# Fitting an antibody to strands and loops

How does an antibody grip a surface where greasy side chains, charges and exposed backbone lie side by side? Covering nonpolar atoms releases water, but any polar group buried along with them needs a new partner. This is the problem posed by our target, a T9SS type A sorting domain-containing protein from Zobellia galactanivorans.

Target: MEAHPILGRDIYPNPVLDGILYLEGIDADTKNISIYSMMGYRVKSWVPDTSTKTPSIDLGQLDTGTYIMVIESNKRKIIKMIYKV

Starting antibody Fv: VH: EVQLEQSGAELMKPGASVKISCKATGYTITSYIMEWIKQRPGHSLEWIGEIIPGNGKTYYNEKVKGKVTFTADASSNTAYMQLSSLTSEDSAVYYCARNNDGILYWGQGTTLTVSS VL: DIELTQSPATLSVTPGDSVSLSCRASQSVFILLHWYQQKSHESPRLLIKYADLLESGIPSRFSGSGSGTDFTLSINSVETEDFGVYFCQQAKKRPYTFGGGTKLDIK

Modelled complex:
Amino acid sequence: MEAHPILGRDIYPNPVLDGILYLEGIDADTKNISIYSMMGYRVKSWVPDTSTKTPSIDLGQLDTGTYIMVIESNKRKIIKMIYKV
Amino acid sequence: EVQLEQSGAELMKPGASVKISCKATGYTITSYIMEWIKQRPGHSLEWIGEIIPGNGKTYYNEKVKGKVTFTADASSNTAYMQLSSLTSEDSAVYYCARNNDGILYWGQGTTLTVSS
Amino acid sequence: DIELTQSPATLSVTPGDSVSLSCRASQSVFILLHWYQQKSHESPRLLIKYADLLESGIPSRFSGSGSGTDFTLSINSVETEDFGVYFCQQAKKRPYTFGGGTKLDIK
Repeated sequence: MEAHPILGRDIYPNPVLDGILYLEGIDADTKNISIYSMMGYRVKSWVPDTSTKTPSIDLGQLDTGTYIMVIESNKRKIIKMIYKV
Repeated sequence: EVQLEQSGAELMKPGASVKISCKATGYTITSYIMEWIKQRPGHSLEWIGEIIPGNGKTYYNEKVKGKVTFTADASSNTAYMQLSSLTSEDSAVYYCARNNDGILYWGQGTTLTVSS
Repeated sequence: DIELTQSPATLSVTPGDSVSLSCRASQSVFILLHWYQQKSHESPRLLIKYADLLESGIPSRFSGSGSGTDFTLSINSVETEDFGVYFCQQAKKRPYTFGGGTKLDIK
């Protein structure tokens, strides 16, 4: 697989079409992932299961809209916009 | 690597229609949004709109409603923008851009010249 | 629509000068503002994402700051390769919009 613009890793599908988001290539030492609404409210927070190659998360309960995902590890913080349809 | 290859430059007469293609390699277009952006000489960039190839839904800037149509073909991994009823105001460079997480990855641009 | 106003429109500098480019939004875009460089006959190149995050491969002389409505792109010690046009872009709300650009010229 060719490297993606962001560390050769990517979330998909974005937009989230069927409620499930796949988190390809997240760091193994990821300590938290949070999702914020555009109003700044944290609507979801969890620790991913990094023992799997491509962890996933069910976002089916989120309303249609744009969100900000923050992925935190000991080394860095990564920000990604999420589009939910 | 991710690449967006756009079709070549077009020289058109007023009133005609043109279809610009944007072929993706290195990813599957149904996974992300494709944006379309216009740049007239000496002007800033103008968002034309987007298509979600995964479900076919489109959004157009109100300023171009009725002028443009977006389509996508998953089997060829290619997105398209059609411009109709061309005028000199349509002369510009047109970009496709992949939006995977709020960040755009741009094609090389397609120059459209509409000359009477 | 969210209007982005960039200033100045043109900035003439000598290599080695440090400069700041302004982008002001008509309403809050939070941190959802990106900076691009465009050289003649090229596609825009991403420099700064989410207001202050340097894109991989961009020289550290570039930096961004701000949130809400007021944003700044700074270039510490301009090099000859930095001349071109700089655009800000908001990604908060459709229609996505770009600033009018700041042209960085050699003096």

All structures and outcomes here are computer predictions, not measurements. Numbering is sequential along each chain. Antibody residues are marked heavy or light, and all others belong to the target. Each variant is built on, and compared with, the best design so far: the template.

## Around Pro15 and Lys80

Q: Heavy Ile33 rests on Pro15 and Tyr83. Light Tyr50 covers Ile79 and Met81 and hydrogen-bonds to the Met81 backbone. Could heavy I33F with light Y50F boost affinity?

A: No, predicted binding stays about level, and the template stands. The antibody adopts a different pose, where heavy Phe33 has no steady partner and light Phe50 keeps only Ile79. The contacts do not explain why these losses cost so little.

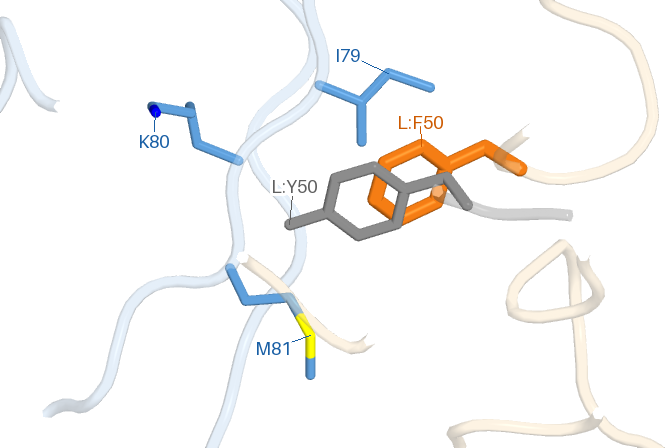
Light Y50F beside Ile79, Lys80 and Met81, with the old side chain gray, the new one orange and target residues blue. Here and below, any dashes link polar atoms that lie close in one sampled model; the discussion ignores those that don't recur across predictions.

Q: Heavy Ile33 touches Pro15 and Tyr83, and heavy Ile52 touches Pro15. Heavy Asp101, in CDR-H3, forms a salt bridge with Lys80 and a backbone hydrogen bond with Met81. Will heavy I33V, I52E and D101R let the antibody engage more strongly?

A: No, far less strongly in the prediction, and no reliable pose emerges. Arginine may repel Lys80, though the other mutations could share the blame.

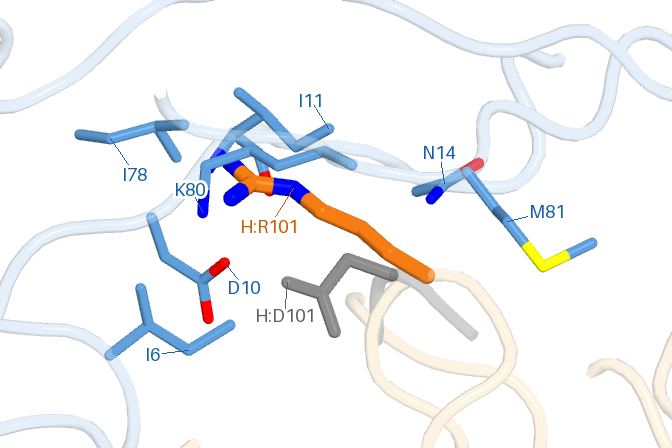
Heavy D101R laid onto the template's pose, near Asp10, Lys80 and Met81.

Q: Heavy Ile52 touches Pro15, heavy Asn100 hydrogen-bonds to Asp10, and heavy Ile103 has no steady target contact. What is your verdict on heavy I52Y, N100T and I103E: help, hindrance or neither?

A: A predicted help, and this becomes the template. In a shifted pose, heavy Tyr52 lies against Pro15 and Leu17 and hydrogen-bonds to the Pro15 backbone. Heavy Thr100 touches Asp10 and keeps a backbone bond to Asn14, while heavy Glu103 finds no partner. Heavy Asn55 gains Leu17, and light Lys92 loses Met38. Tyrosine plausibly suits this loop by offering both a ring and a hydroxyl, but its contribution is not isolated.

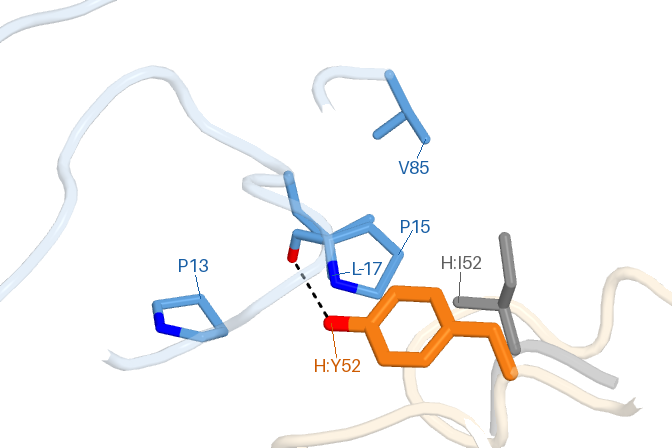
Heavy I52Y with Pro13, Pro15, Leu17 and Val85.

Q: Heavy Asp101 pairs with Lys80 and the Met81 backbone, but also sits near the like-charged Asp10. Light Leu53 touches Ile79. Which label fits heavy D101L with light L53P: beneficial, detrimental or neutral?

A: Detrimental, with a large predicted loss and no trustworthy pose. Leucine cannot form the salt bridge, and proline may distort CDR-L2.

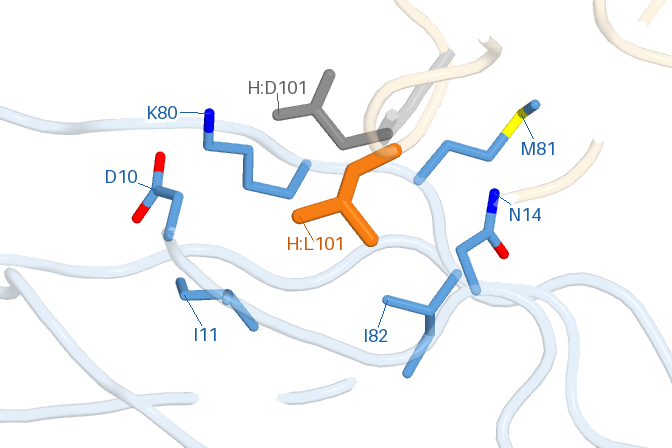
Heavy D101L among Asp10, Lys80 and Met81.

## Along Ile11 to Asn14

Q: Heavy Ser31 bonds backbone to backbone with Asn14, and light Phe30 leans on Ile68. Would the variant with heavy S31L and light F30I bind weaker or stronger?

A: Stronger, by prediction, and both mutations join the template. Heavy Leu31 keeps the backbone bond and adds contact with Tyr12, while light Ile30 only grazes Met38. Covering the Tyr12 ring may outweigh losing the Ile68 contact.

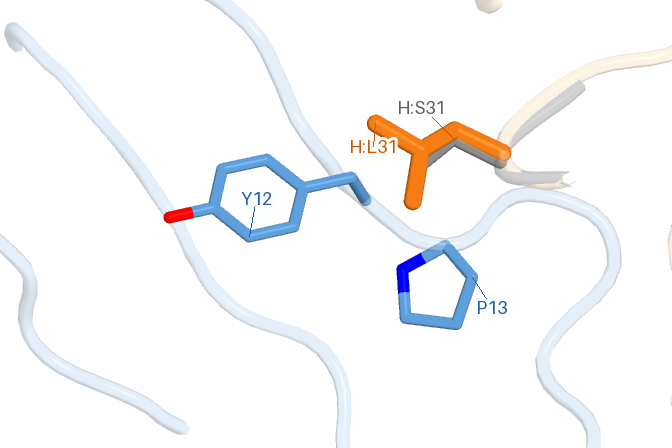
Heavy S31L beside Tyr12 and Pro13.

Q: Heavy Tyr32, heavy Tyr52 and light Tyr50 lie against the target and hydrogen-bond to the backbones of Ile11, Pro15 and Met81, respectively. Could heavy Y32H and Y52H with light Y50R boost affinity?

A: No, predicted binding drops sharply, leaving no dependable pose. Histidine may be too short to replace tyrosine's bonds, and arginine brings charge to a greasy patch.

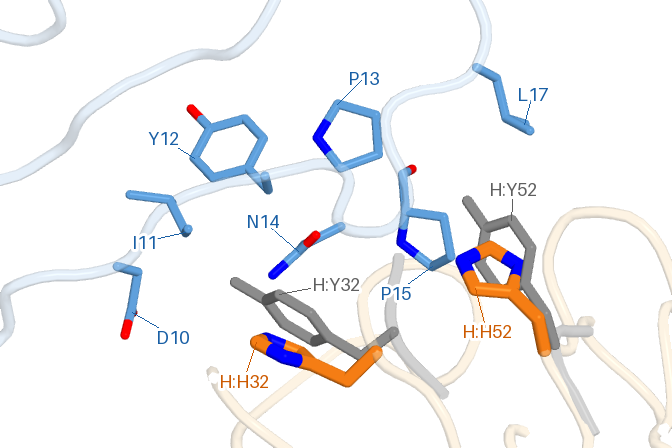
Heavy Y32H and Y52H laid onto the template's pose, near Ile11, Tyr12, Asn14 and Pro15.

Q: Heavy Leu31 covers Tyr12, while heavy Asp101 meets Ile11, Lys80 and the Met81 backbone. Will heavy L31Y and D101Q let the antibody engage more strongly?

A: No, far less strongly as modelled. Heavy Tyr31 keeps the old contacts and adds Arg9. Heavy Gln101 still touches Ile11, Lys80 and Met81, but the salt bridge and backbone bond are gone, which is the likelier cause.

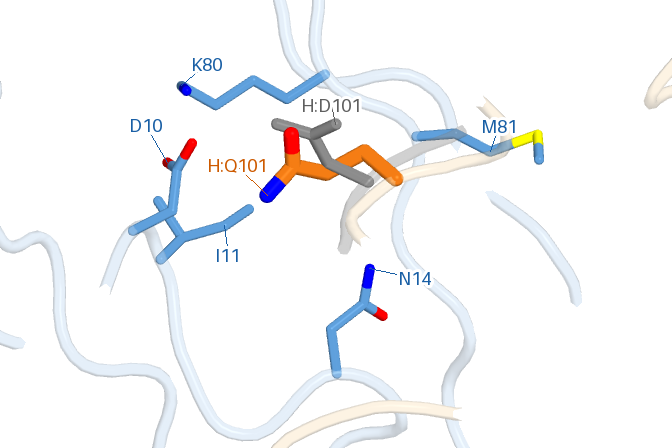
Heavy D101Q with Ile11, Lys80 and Met81.

Q: Heavy Tyr32 contacts Ile11, Tyr12 and Asn14, light Tyr50 covers Ile79 and Met81, and light Lys92 brushes Met38. Is heavy Y32A with light Y50S and K92I a help, a hindrance or neither?

A: A severe hindrance to predicted binding, and the pose is uncertain. Removing two rings probably leaves hollows and deprives target backbone groups of their partners.

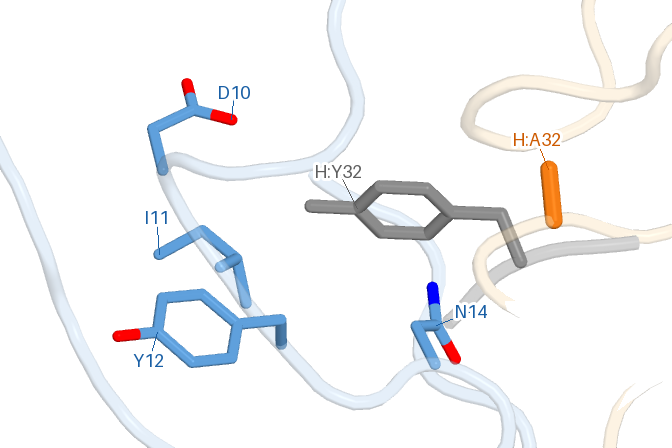
Heavy Y32A facing Ile11, Tyr12 and Asn14.

## From Tyr83 to Ile79

Q: Heavy Ile33 spans Pro15 and Tyr83, whereas light Glu55 makes no lasting target contact. Is heavy I33V with light E55D beneficial, detrimental or neutral?

A: Detrimental, as computed. Heavy Val33 keeps Pro15 but loses Tyr83, and light Asp55 remains unengaged. Valine, one carbon smaller, seems too short to span both.

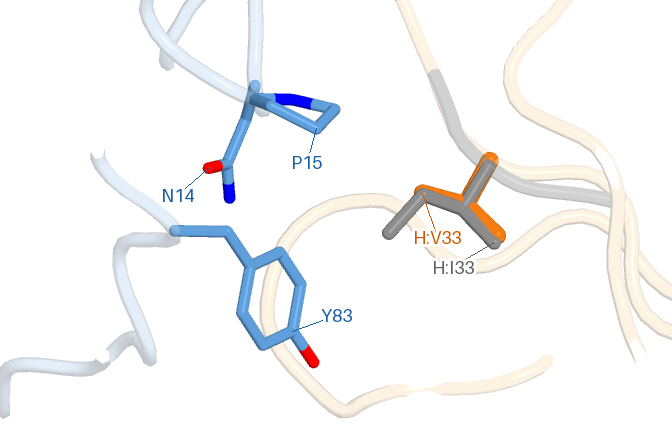
Heavy I33V with Asn14, Pro15 and Tyr83.

Q: Heavy Tyr52 holds Pro15 and Leu17, heavy Asn99 hydrogen-bonds to Tyr83, and light Leu53 touches Ile79. Would heavy Y52W and N99S with light L53Y make binding weaker or stronger?

A: Weaker, the prediction says. The pose shifts, with heavy Trp52 on Pro15 and Val85, heavy Ser99 scarcely reaching Tyr83, and light Tyr53 skimming Arg76, Lys77 and Ile78. Although unmutated, heavy Asp101 loses its salt bridge and backbone bond, so part of the cost may be indirect.

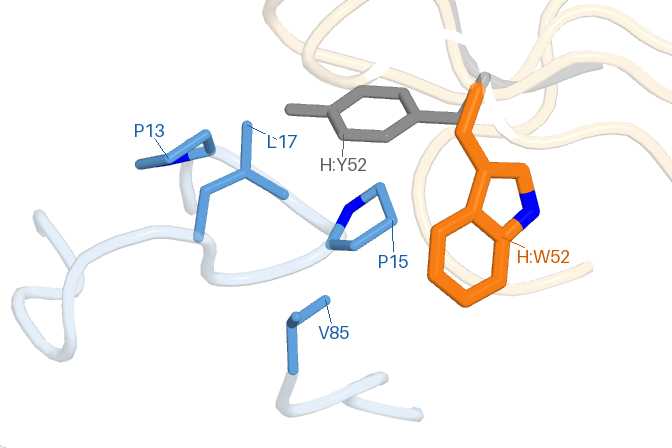
Heavy Y52W near Pro15, Leu17 and Val85.

Q: Light Ile31 grazes Ile79, light Leu53 rests on it, and light Tyr50 engages both Ile79 and Met81. Could light I31V, Y50R and L53M boost affinity?

A: No, expected binding falls steeply. In a shifted pose, light Arg50 leaves Met81 and bonds to the Ile79 backbone, light Met53 moves to Ile78, and light Val31 still grazes Ile79. Phenylalanine at light 50 also lost Met81, in a variant that stayed level, so the missing ring or added charge may matter more.

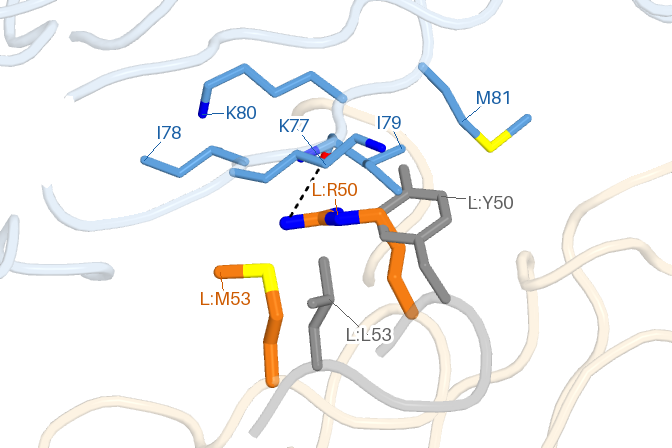
Light Y50R and L53M alongside Ile78, Ile79 and Met81.

## Around Met81 and Tyr12

Q: Heavy Thr28 and heavy Pro53 have no steady target contacts, and light Ala91 just reaches Met81. Will heavy T28S and P53T with light A91I let the antibody engage more strongly?

A: Yes, more strongly as modelled, and all three enter the template. Light Ile91 settles against Met81, plausibly filling space that alanine leaves open. Neither new heavy residue engages the target, but they may act indirectly: heavy Tyr52 gains Val85 while losing Leu17 and its hydrogen bond to Pro15.

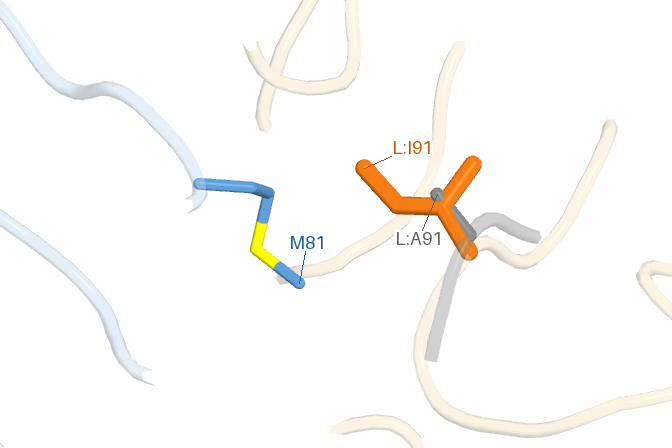
Light A91I beside Met81.

Q: Heavy Gly26 brushes His4, heavy Tyr32 bonds to the Ile11 backbone, and light Leu32 nestles among Met38, Ile68 and Met81. What is your verdict on heavy G26I and Y32M with light L32Y?

A: A large predicted hindrance, with no credible pose. Methionine lacks tyrosine's hydroxyl, and light Tyr32 may crowd the space that leucine fits.

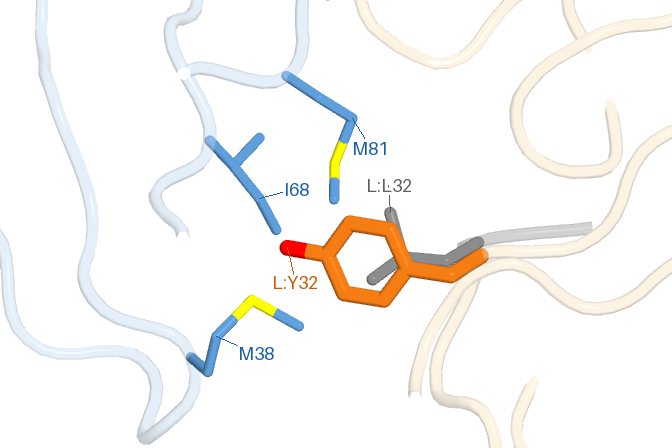
Light L32Y laid onto the template's pose, among Met38, Ile68 and Met81.

Q: Heavy Asn99 bonds to Tyr83, heavy Asp101 pairs with Lys80, and light Leu32 contacts Met38, Ile68 and Met81. Which label fits heavy N99L and D101I with light L32Y: beneficial, detrimental or neutral?

A: Strongly detrimental in the prediction, and the pose is unresolved. Two polar partnerships are presumably lost, perhaps compounded by crowding at light 32.

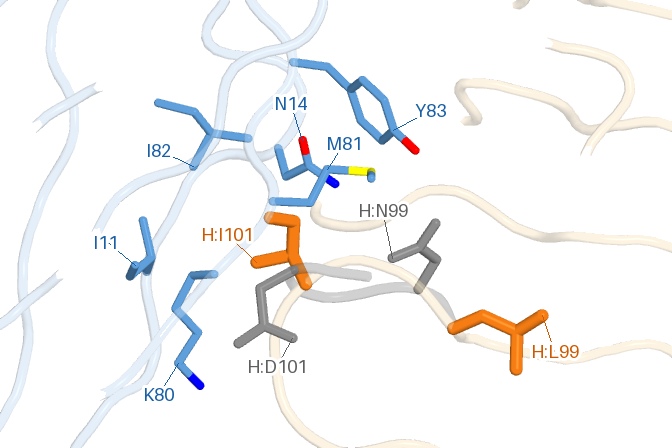
Heavy D101I and N99L near Lys80, Met81 and Tyr83.

Q: Heavy Leu31 covers Tyr12, and light Ile91 presses on Met81. Would heavy L31S with light I91T make binding weaker or stronger?

A: Weaker, as computed. Heavy Ser31 keeps the Asn14 backbone bond but loses Tyr12, and light Thr91 hardly meets Met81. This suggests that at least one of these nonpolar contacts contributes.

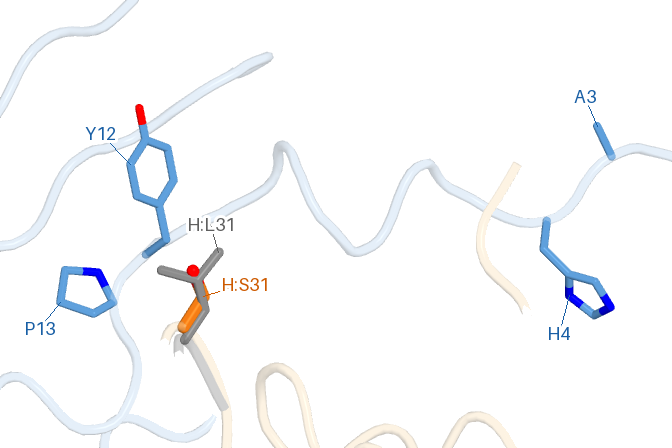
Heavy L31S near Tyr12 and Pro13.

## The whole interface

The best design carries heavy T28S, S31L, I52Y, P53T, N100T and I103E with light F30I and A91I. It is predicted to bind far better than the starting antibody, with a confidently modelled interface.

Final design: VH: EVQLEQSGAELMKPGASVKISCKATGYSITLYIMEWIKQRPGHSLEWIGEIYTGNGKTYYNEKVKGKVTFTADASSNTAYMQLSSLTSEDSAVYYCARNTDGELYWGQGTTLTVSS VL: DIELTQSPATLSVTPGDSVSLSCRASQSVIILLHWYQQKSHESPRLLIKYADLLESGIPSRFSGSGSGTDFTLSINSVETEDFGVYFCQQIKKRPYTFGGGTKLDIK

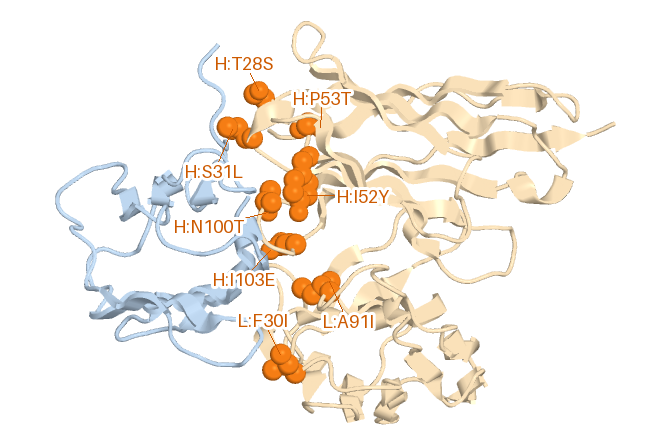
The final complex, with the target pale blue, the antibody pale orange and mutated side chains as orange spheres.

What does this target want? Because mutations come in groups, the answer for each position is an inference. The predictions favor aspartate at heavy 101, opposite Lys80, since every variant replacing it fares far worse. They also favor tyrosine at heavy 32 to reach the Ile11 backbone, asparagine at heavy 99 to bond with Tyr83, and an aromatic ring at light 50 over Ile79. Heavy 31 and heavy 100 hold Asn14 through their backbones, which leaves their side chains some freedom.

Around these, the predictions favor well-fitted nonpolar surfaces: heavy Leu31 on Tyr12, heavy Ile33 across Pro15 and Tyr83, heavy Tyr52 on Pro15, light Leu53 on Ile79, and light Leu32 and light Ile91 around Met81. They argue against neutralizing or reversing the charge facing Lys80, replacing the tyrosines at heavy 32 and light 50 with small or charged residues, enlarging light 32, and shortening the side chains that cover Tyr12, Met81 and Tyr83.